Engineer: The target is a pyridoxamine 5'-phosphate oxidase family protein from Propionibacteriaceae: MTTADDLTQALDEAQSWQFLTEHRIGRLAIVIGGEPDIFPVNYVVDGRSIVFRTAEGSKMLAVALGGRMAFQVDEWDHTGAVSVLAHGTARELGPGEIQSVEQLGLTPWVATLKVHWVRLEVDEIAGRAFAFGPEPEDFHPLG

The starting nanobody, numbered sequentially, is: EVQLVESGGGVVQPGGSLRLSCVASRITDDPFSVAWYRQTPGNQRDWLATIFHGGTTIYADSVKGRFTVSRDNAKNTVYLQMNSLRPEDTALYYCRDSFGRYWGQGTLVTVSS

Predicted complex (target, then binder):
Amino acid sequence: MTTADDLTQALDEAQSWQFLTEHRIGRLAIVIGGEPDIFPVNYVVDGRSIVFRTAEGSKMLAVALGGRMAFQVDEWDHTGAVSVLAHGTARELGPGEIQSVEQLGLTPWVATLKVHWVRLEVDEIAGRAFAFGPEPEDFHPLG
Amino acid sequence: EVQLVESGGGVVQPGGSLRLSCVASRITDDPFSVAWYRQTPGNQRDWLATIFHGGTTIYADSVKGRFTVSRDNAKNTVYLQMNSLRPEDTALYYCRDSFGRYWGQGTLVTVSS
């Protein structure tokens, strides 16, 4: 018999990074003056780091440089869910790095003329997967 | 619309192997996950393994190390490789995808000497 503990499993590091490469939008968590904020970002994975663009003057840019941040991506459907959480420290990219990352196809949602490229250097990453057990036959939620 | 059909069951000796297949009856470009289950008479279906559409896999403790799930995207097929089979693995085996609304007929695996 499958137990509840069987239905929730930790991913190893390789699985967690592979999951991040399959997605393009994540959630960046920051702390400003003790207050947490969460922002959606369009990102790419580059090695063991996460790269995104942000507008000049944005609240996210002011905090991201040199700050410790968390980054999260998930997916779910009727069979289960996967969630990956990464922690790291952000820095701004130099011009040569920007050229390299542009080849990875990062495209922001917001069209701005002046953007900053930020790299989250990841030092902790953890993933979890959740399997949903079978529902009884004939049971259908309101749909 | 999309249905999955289980196949590959049969009779095998303890310690033997079988590979089950879970084939989509219609092709779709939508991402989907597949989960494998098994059932003995008078009991609920037990979850065995899931392969998520991104390739992540997880397994129930009872089969970890013995069963492996994999996907062949070109054939729209998910496999359950079962090794080191034991008599208690005897069951009707089912797969279901992330769009599944009902159970198929399953494929019977019998492990006996």

Analyst: All structures and binding effects here are a prediction model's presumably reasonable guesses, not measurements.

Engineer: The first step edits the binder with Thr56Ile, Thr57Ile and Arg101Leu. In CDR2, Thr56 rests against target Leu11 and Val82, and Thr57 grazes Gln15. Arg101 in CDR3 has no lasting contact. What happens?

Analyst: Predicted affinity increases, making this the parent sequence for further edits. Ile56 adds target Phe19, and binder Ser98 gains a hydrogen bond to target Asp77. Isoleucine probably suits that hydrophobic patch, though its contribution isn't isolated.

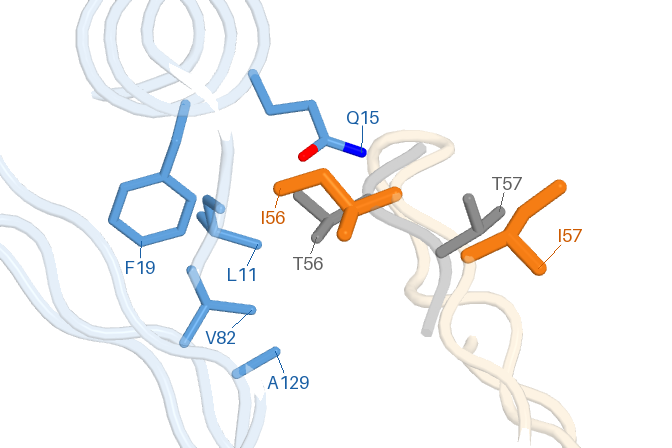
Thr56Ile and Thr57Ile near target Leu11, Gln15, Phe19 and Val82, with old side chains gray, new ones orange and target residues blue. Here and below, any dashes link polar atoms that lie close in one sampled model; the text counts only contacts that most of the models share.

Engineer: What about Asp97Tyr and Leu101Val in CDR3? Asp97 brushes target His78 and Thr79, while Leu101 has no regular partner.

Analyst: The pair comes out behind in the prediction. Tyr97 only skims target Thr79, and binder Asp46 picks up target Thr2. These contacts don't explain the loss.

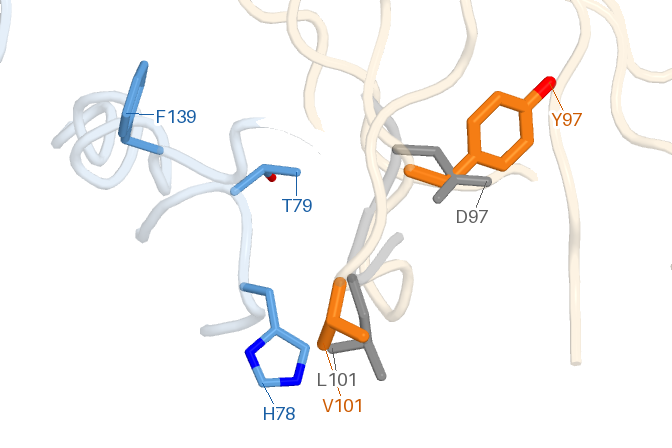
Asp97Tyr and Leu101Val with target His78, Thr79 and Phe139.

Engineer: And Ser33Asp and Ala35Tyr in CDR1, with Asp97Ser? Ser33 hydrogen-bonds to target Asp77, and all three touch Thr79.

Analyst: The predicted effect is strongly negative, and the binder can't be placed reliably. Asp33 might repel target Asp77, and tyrosine might crowd target Thr79.

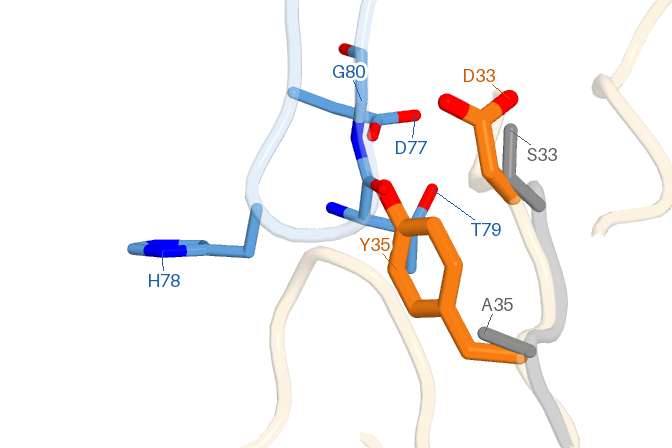
Ala35Tyr and Ser33Asp overlaid on the parent pose, near target Asp77 and Thr79.

Engineer: Next are Phe52Ser, His53Phe and Gly54Glu in CDR2. Phe52 lies against target Gly80, Ala81, Val82 and Ala129. His53 hydrogen-bonds to target Glu75, and Gly54's backbone to target Gln18.

Analyst: Predicted affinity decreases sharply, with no dependable binding arrangement. Losing the ring at 52 or the polar partner for target Glu75 could each contribute.

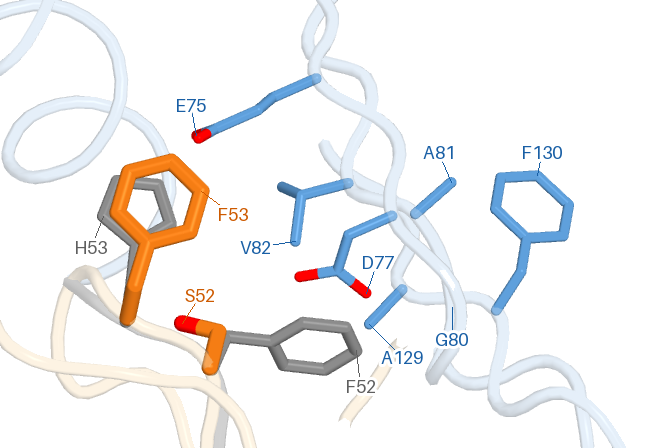
Phe52Ser and His53Phe overlaid on the parent pose, near target Glu75, Val82 and Ala129.

Engineer: Suppose Phe52Tyr keeps a ring on that patch, alongside Gly54Glu and Ile57Asp? Ile57 only grazes target Gln15.

Analyst: That is expected to reduce affinity. The new contacts are uncertain, but the hydroxyl may fit a nonpolar site poorly, and Glu54 may be repelled by target Glu22.

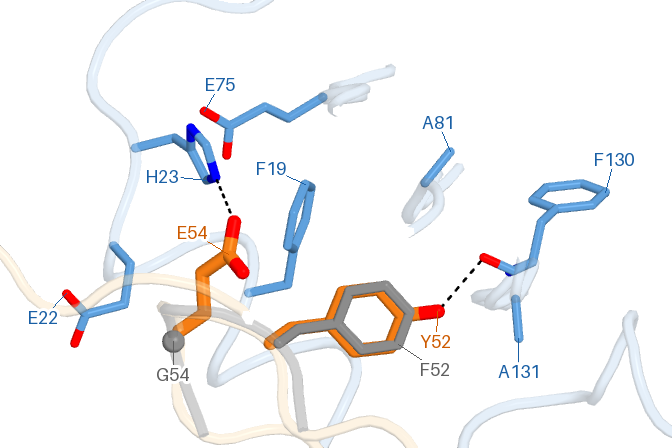
Phe52Tyr and Gly54Glu with target Phe19, Glu22, Glu75 and Ala81.

Engineer: How about Ser33His, Ile58Trp and Ser98Tyr? Both serines hydrogen-bond to target Asp77, and Ile58 in CDR2 sits against target Gln9, Ala129 and Ala131.

Analyst: This comes out far behind in the prediction, without a trustworthy pose. Every edit adds bulk at an existing contact, so crowding is plausible.

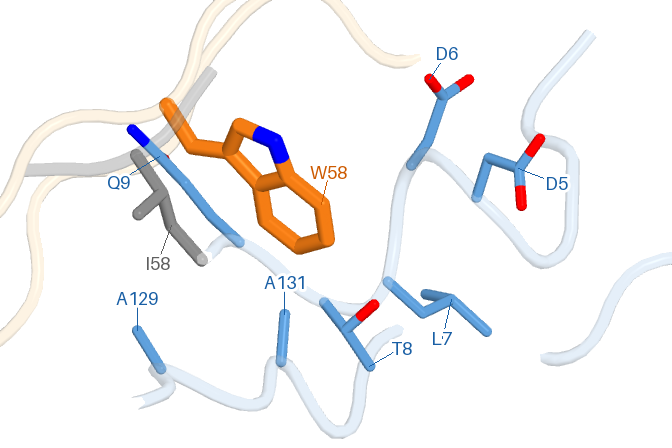
Ile58Trp with target Gln9, Ala129 and Ala131.

Engineer: Then Thr50Arg, Phe52Tyr and Ile58Thr? Thr50 in CDR2 lightly touches target Thr79 and Ala131, while the other two share target Ala129.

Analyst: The predicted effect is again strongly negative, and the placement is unresolved. Adding charge and hydroxyls probably spoils the nonpolar packing against the target's strands.

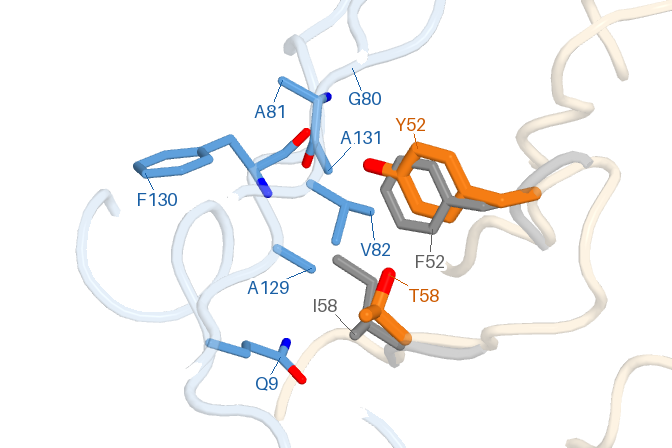
Phe52Tyr and Ile58Thr overlaid on the parent pose, near target Val82, Ala129 and Ala131.

Engineer: What do His53Arg and Gly54Ser do, where the old residues hydrogen-bond to target Glu75 and Gln18?

Analyst: They are expected to enhance affinity, and both carry forward. Arg53 lies against target Glu75 without histidine's hydrogen bond. Ser54 keeps the backbone bond and adds target Phe19 and Glu22. Binder Ser33 gains a bond to target Thr79, while Ser98 loses its bond to target Asp77. A positive charge may suit this acidic area, though the edits aren't separated.

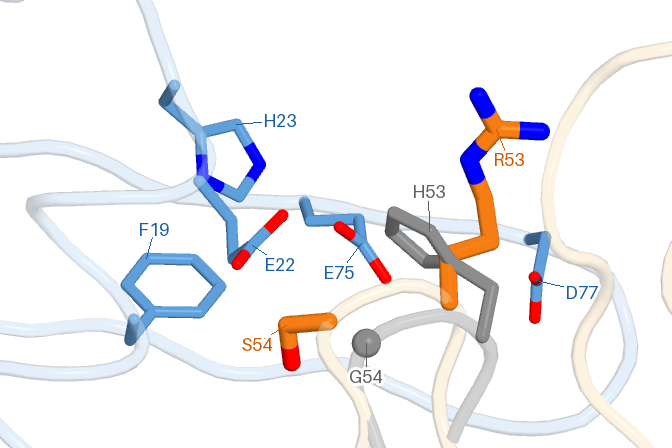
Gly54Ser and His53Arg with target Phe19, Glu22 and Glu75.

Engineer: And Thr28Asn in CDR1, with Gly100Asp and Leu101Gly in CDR3? Only Gly100 reaches the target, brushing His78.

Analyst: Predicted affinity is about unchanged, so the parent sequence stays. Asp100 and Gly101 both skim target His78, while binder Ser33 and Gln39 lose hydrogen bonds to target Thr79 and Glu137. The edited positions seem peripheral.

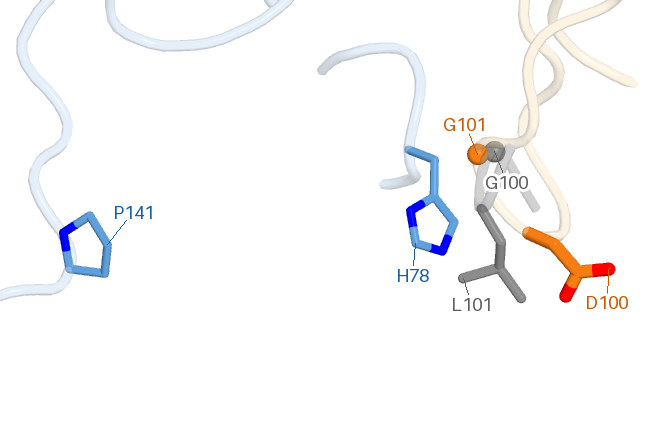
Gly100Asp and Leu101Gly with target His78 and Pro141.

Engineer: What about Ser98Gly alone? Ser98 still rests against target Asp77.

Analyst: It comes out ahead in the prediction and joins the parent sequence. Gly98 forms a backbone-to-backbone hydrogen bond with target His78. Removing the side chain likely lets the two loops approach more closely.

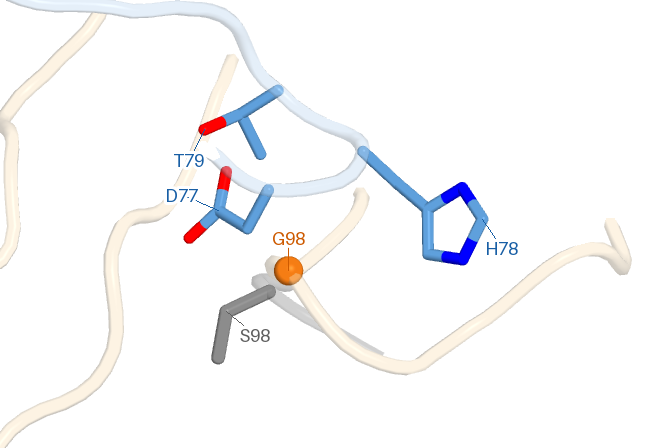
Ser98Gly with target Asp77, His78 and Thr79.

Engineer: Ile57Thr restores the starting residue where isoleucine grazes target Gln15. Does it matter?

Analyst: The predicted effect is roughly neutral, and the edit isn't kept. Thr57 has no persistent contact. Binder Phe32 gains target Phe19, Glu75 and Trp76, but Ser33 and Ala35 lose packing against target Thr79, and Arg53 loses a backbone bond to target Glu75. These shifts may cancel.

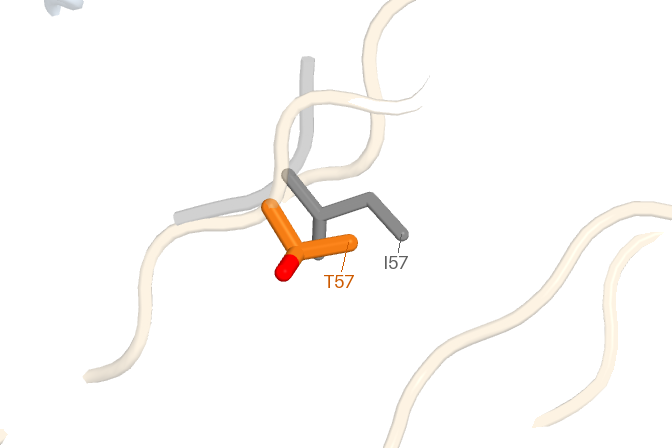
Ile57Thr, with no target residue close enough to draw.

Engineer: And Tyr59Gly in CDR2? Tyr59 hydrogen-bonds through its backbone to target Gln9.

Analyst: Predicted affinity decreases greatly. Gly59 loses that bond and merely brushes target Asp6, and binder Arg45 leaves target Pro134, although Phe32 makes the same gains as before. Tyrosine may hold the backbone in a bonding shape that flexible glycine doesn't maintain.

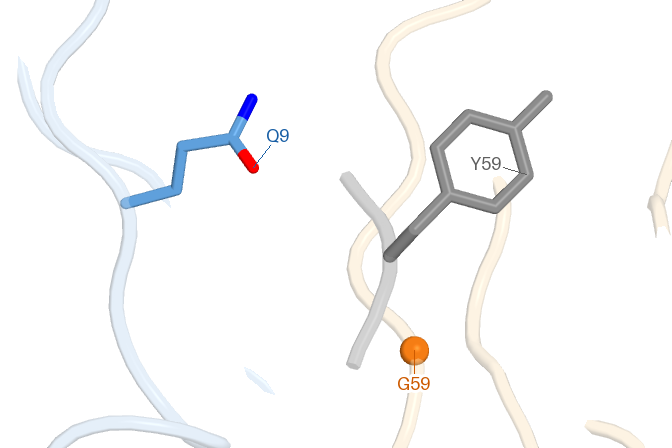
Tyr59Gly with target Gln9.

Engineer: Now take Ser54Gly, Ile57Thr and Gly100Ser. Ser54 contacts target Gln18, Phe19 and Glu22, while the others graze target Gln15 and His78.

Analyst: The predicted effect is positive, and all three are kept. The pose shifts, Gly54 only skims target Glu22, and Thr57 and Ser100 have no stable partners. Elsewhere, the gains and losses match those of Ile57Thr alone, which is neutral, so contacts don't readily explain the improvement.

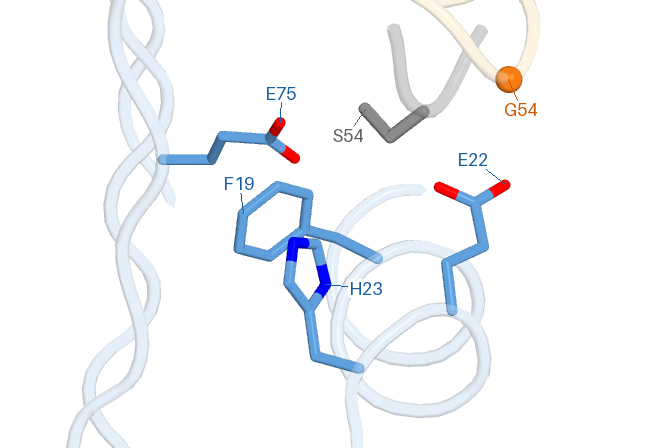
Ser54Gly with target Phe19, Glu22, His23 and Glu75.

Engineer: What of Phe32Ser, Gly98Asp and Leu101His? Phe32 in CDR1 now nestles among target Phe19, Glu75, Trp76, Asp77, Ala81 and Val82. Gly98's backbone bonds to target Thr79, and Leu101 remains unengaged.

Analyst: They are expected to reduce affinity substantially. Ser32 retains only a faint touch on target Asp77, and binder Ser33 loses bonds to target Thr79 and Gly80. Asp98 adds bonds to target His78 but brings its negative charge near target Asp77. Lost aromatic packing and repulsion probably outweigh the new bonds.

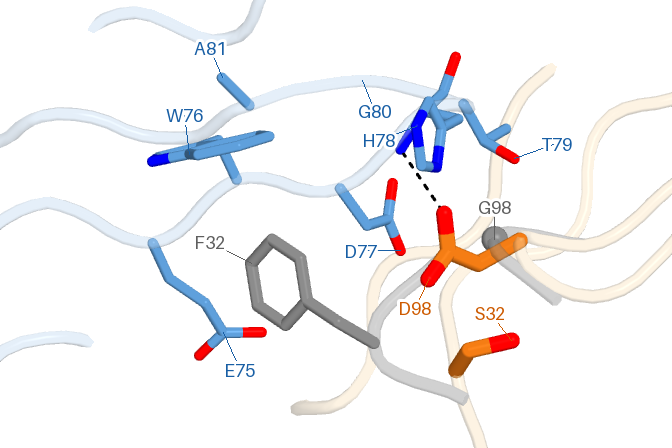
Phe32Ser and Gly98Asp with target Trp76, Asp77, His78 and Thr79.

Engineer: And Phe52Ile with Ile58Asn? Phe52 still covers target Gly80 through Val82 and Ala129, and Ile58 meets target Gln9 and Ala129 through Ala131.

Analyst: The pair falls far behind in the prediction, with no credible pose. A branched chain may not replace a flat ring, and asparagine is probably too polar here.

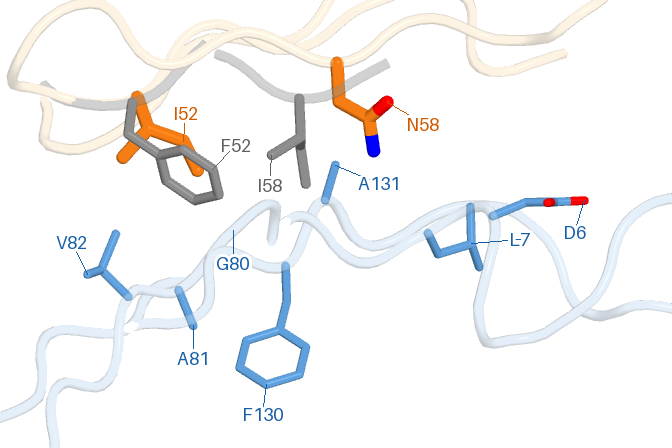
Phe52Ile and Ile58Asn with target Ala81, Val82, Phe130 and Ala131.

Engineer: Which design is best overall?

Analyst: The one carrying Thr56Ile, Arg101Leu, His53Arg, Ser98Gly and Gly100Ser, with positions 54 and 57 back at their starting residues. It comes out far ahead of the start in the prediction, with a confidently modelled interface: EVQLVESGGGVVQPGGSLRLSCVASRITDDPFSVAWYRQTPGNQRDWLATIFRGGITIYADSVKGRFTVSRDNAKNTVYLQMNSLRPEDTALYYCRDGFSLYWGQGTLVTVSS

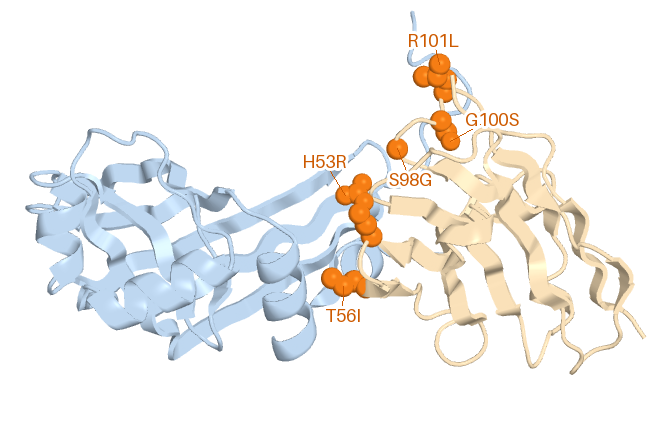
The final complex, with the target pale blue, the binder pale orange and side chains that differ from the start as orange spheres.

Engineer: What does this target want from a binder?

Analyst: The predictions favor hydrophobic coverage of its strands, with aromatic Phe32 and Phe52 and aliphatic Ile56 and Ile58. Beside these, they favor positive Arg53 for a salt bridge to target Glu75, and small Ser33 and Gly98 for hydrogen bonds to the target's Asp77 to Thr79 stretch. Tyr59 is worth keeping for its backbone bond to target Gln9. The unedited framework supplies Trp47 against the target's N-terminal region, and Tyr37, Arg45 and Trp103 against target Pro134.

They disfavor acidic side chains near target Asp77 or Glu22, extra bulk at binder 33, 35 and 58, polar replacements at 32, 52 and 58, and glycine at 59. Most of this is inferred from combined edits, and only the preferences for Gly98 and Tyr59 rest on single ones.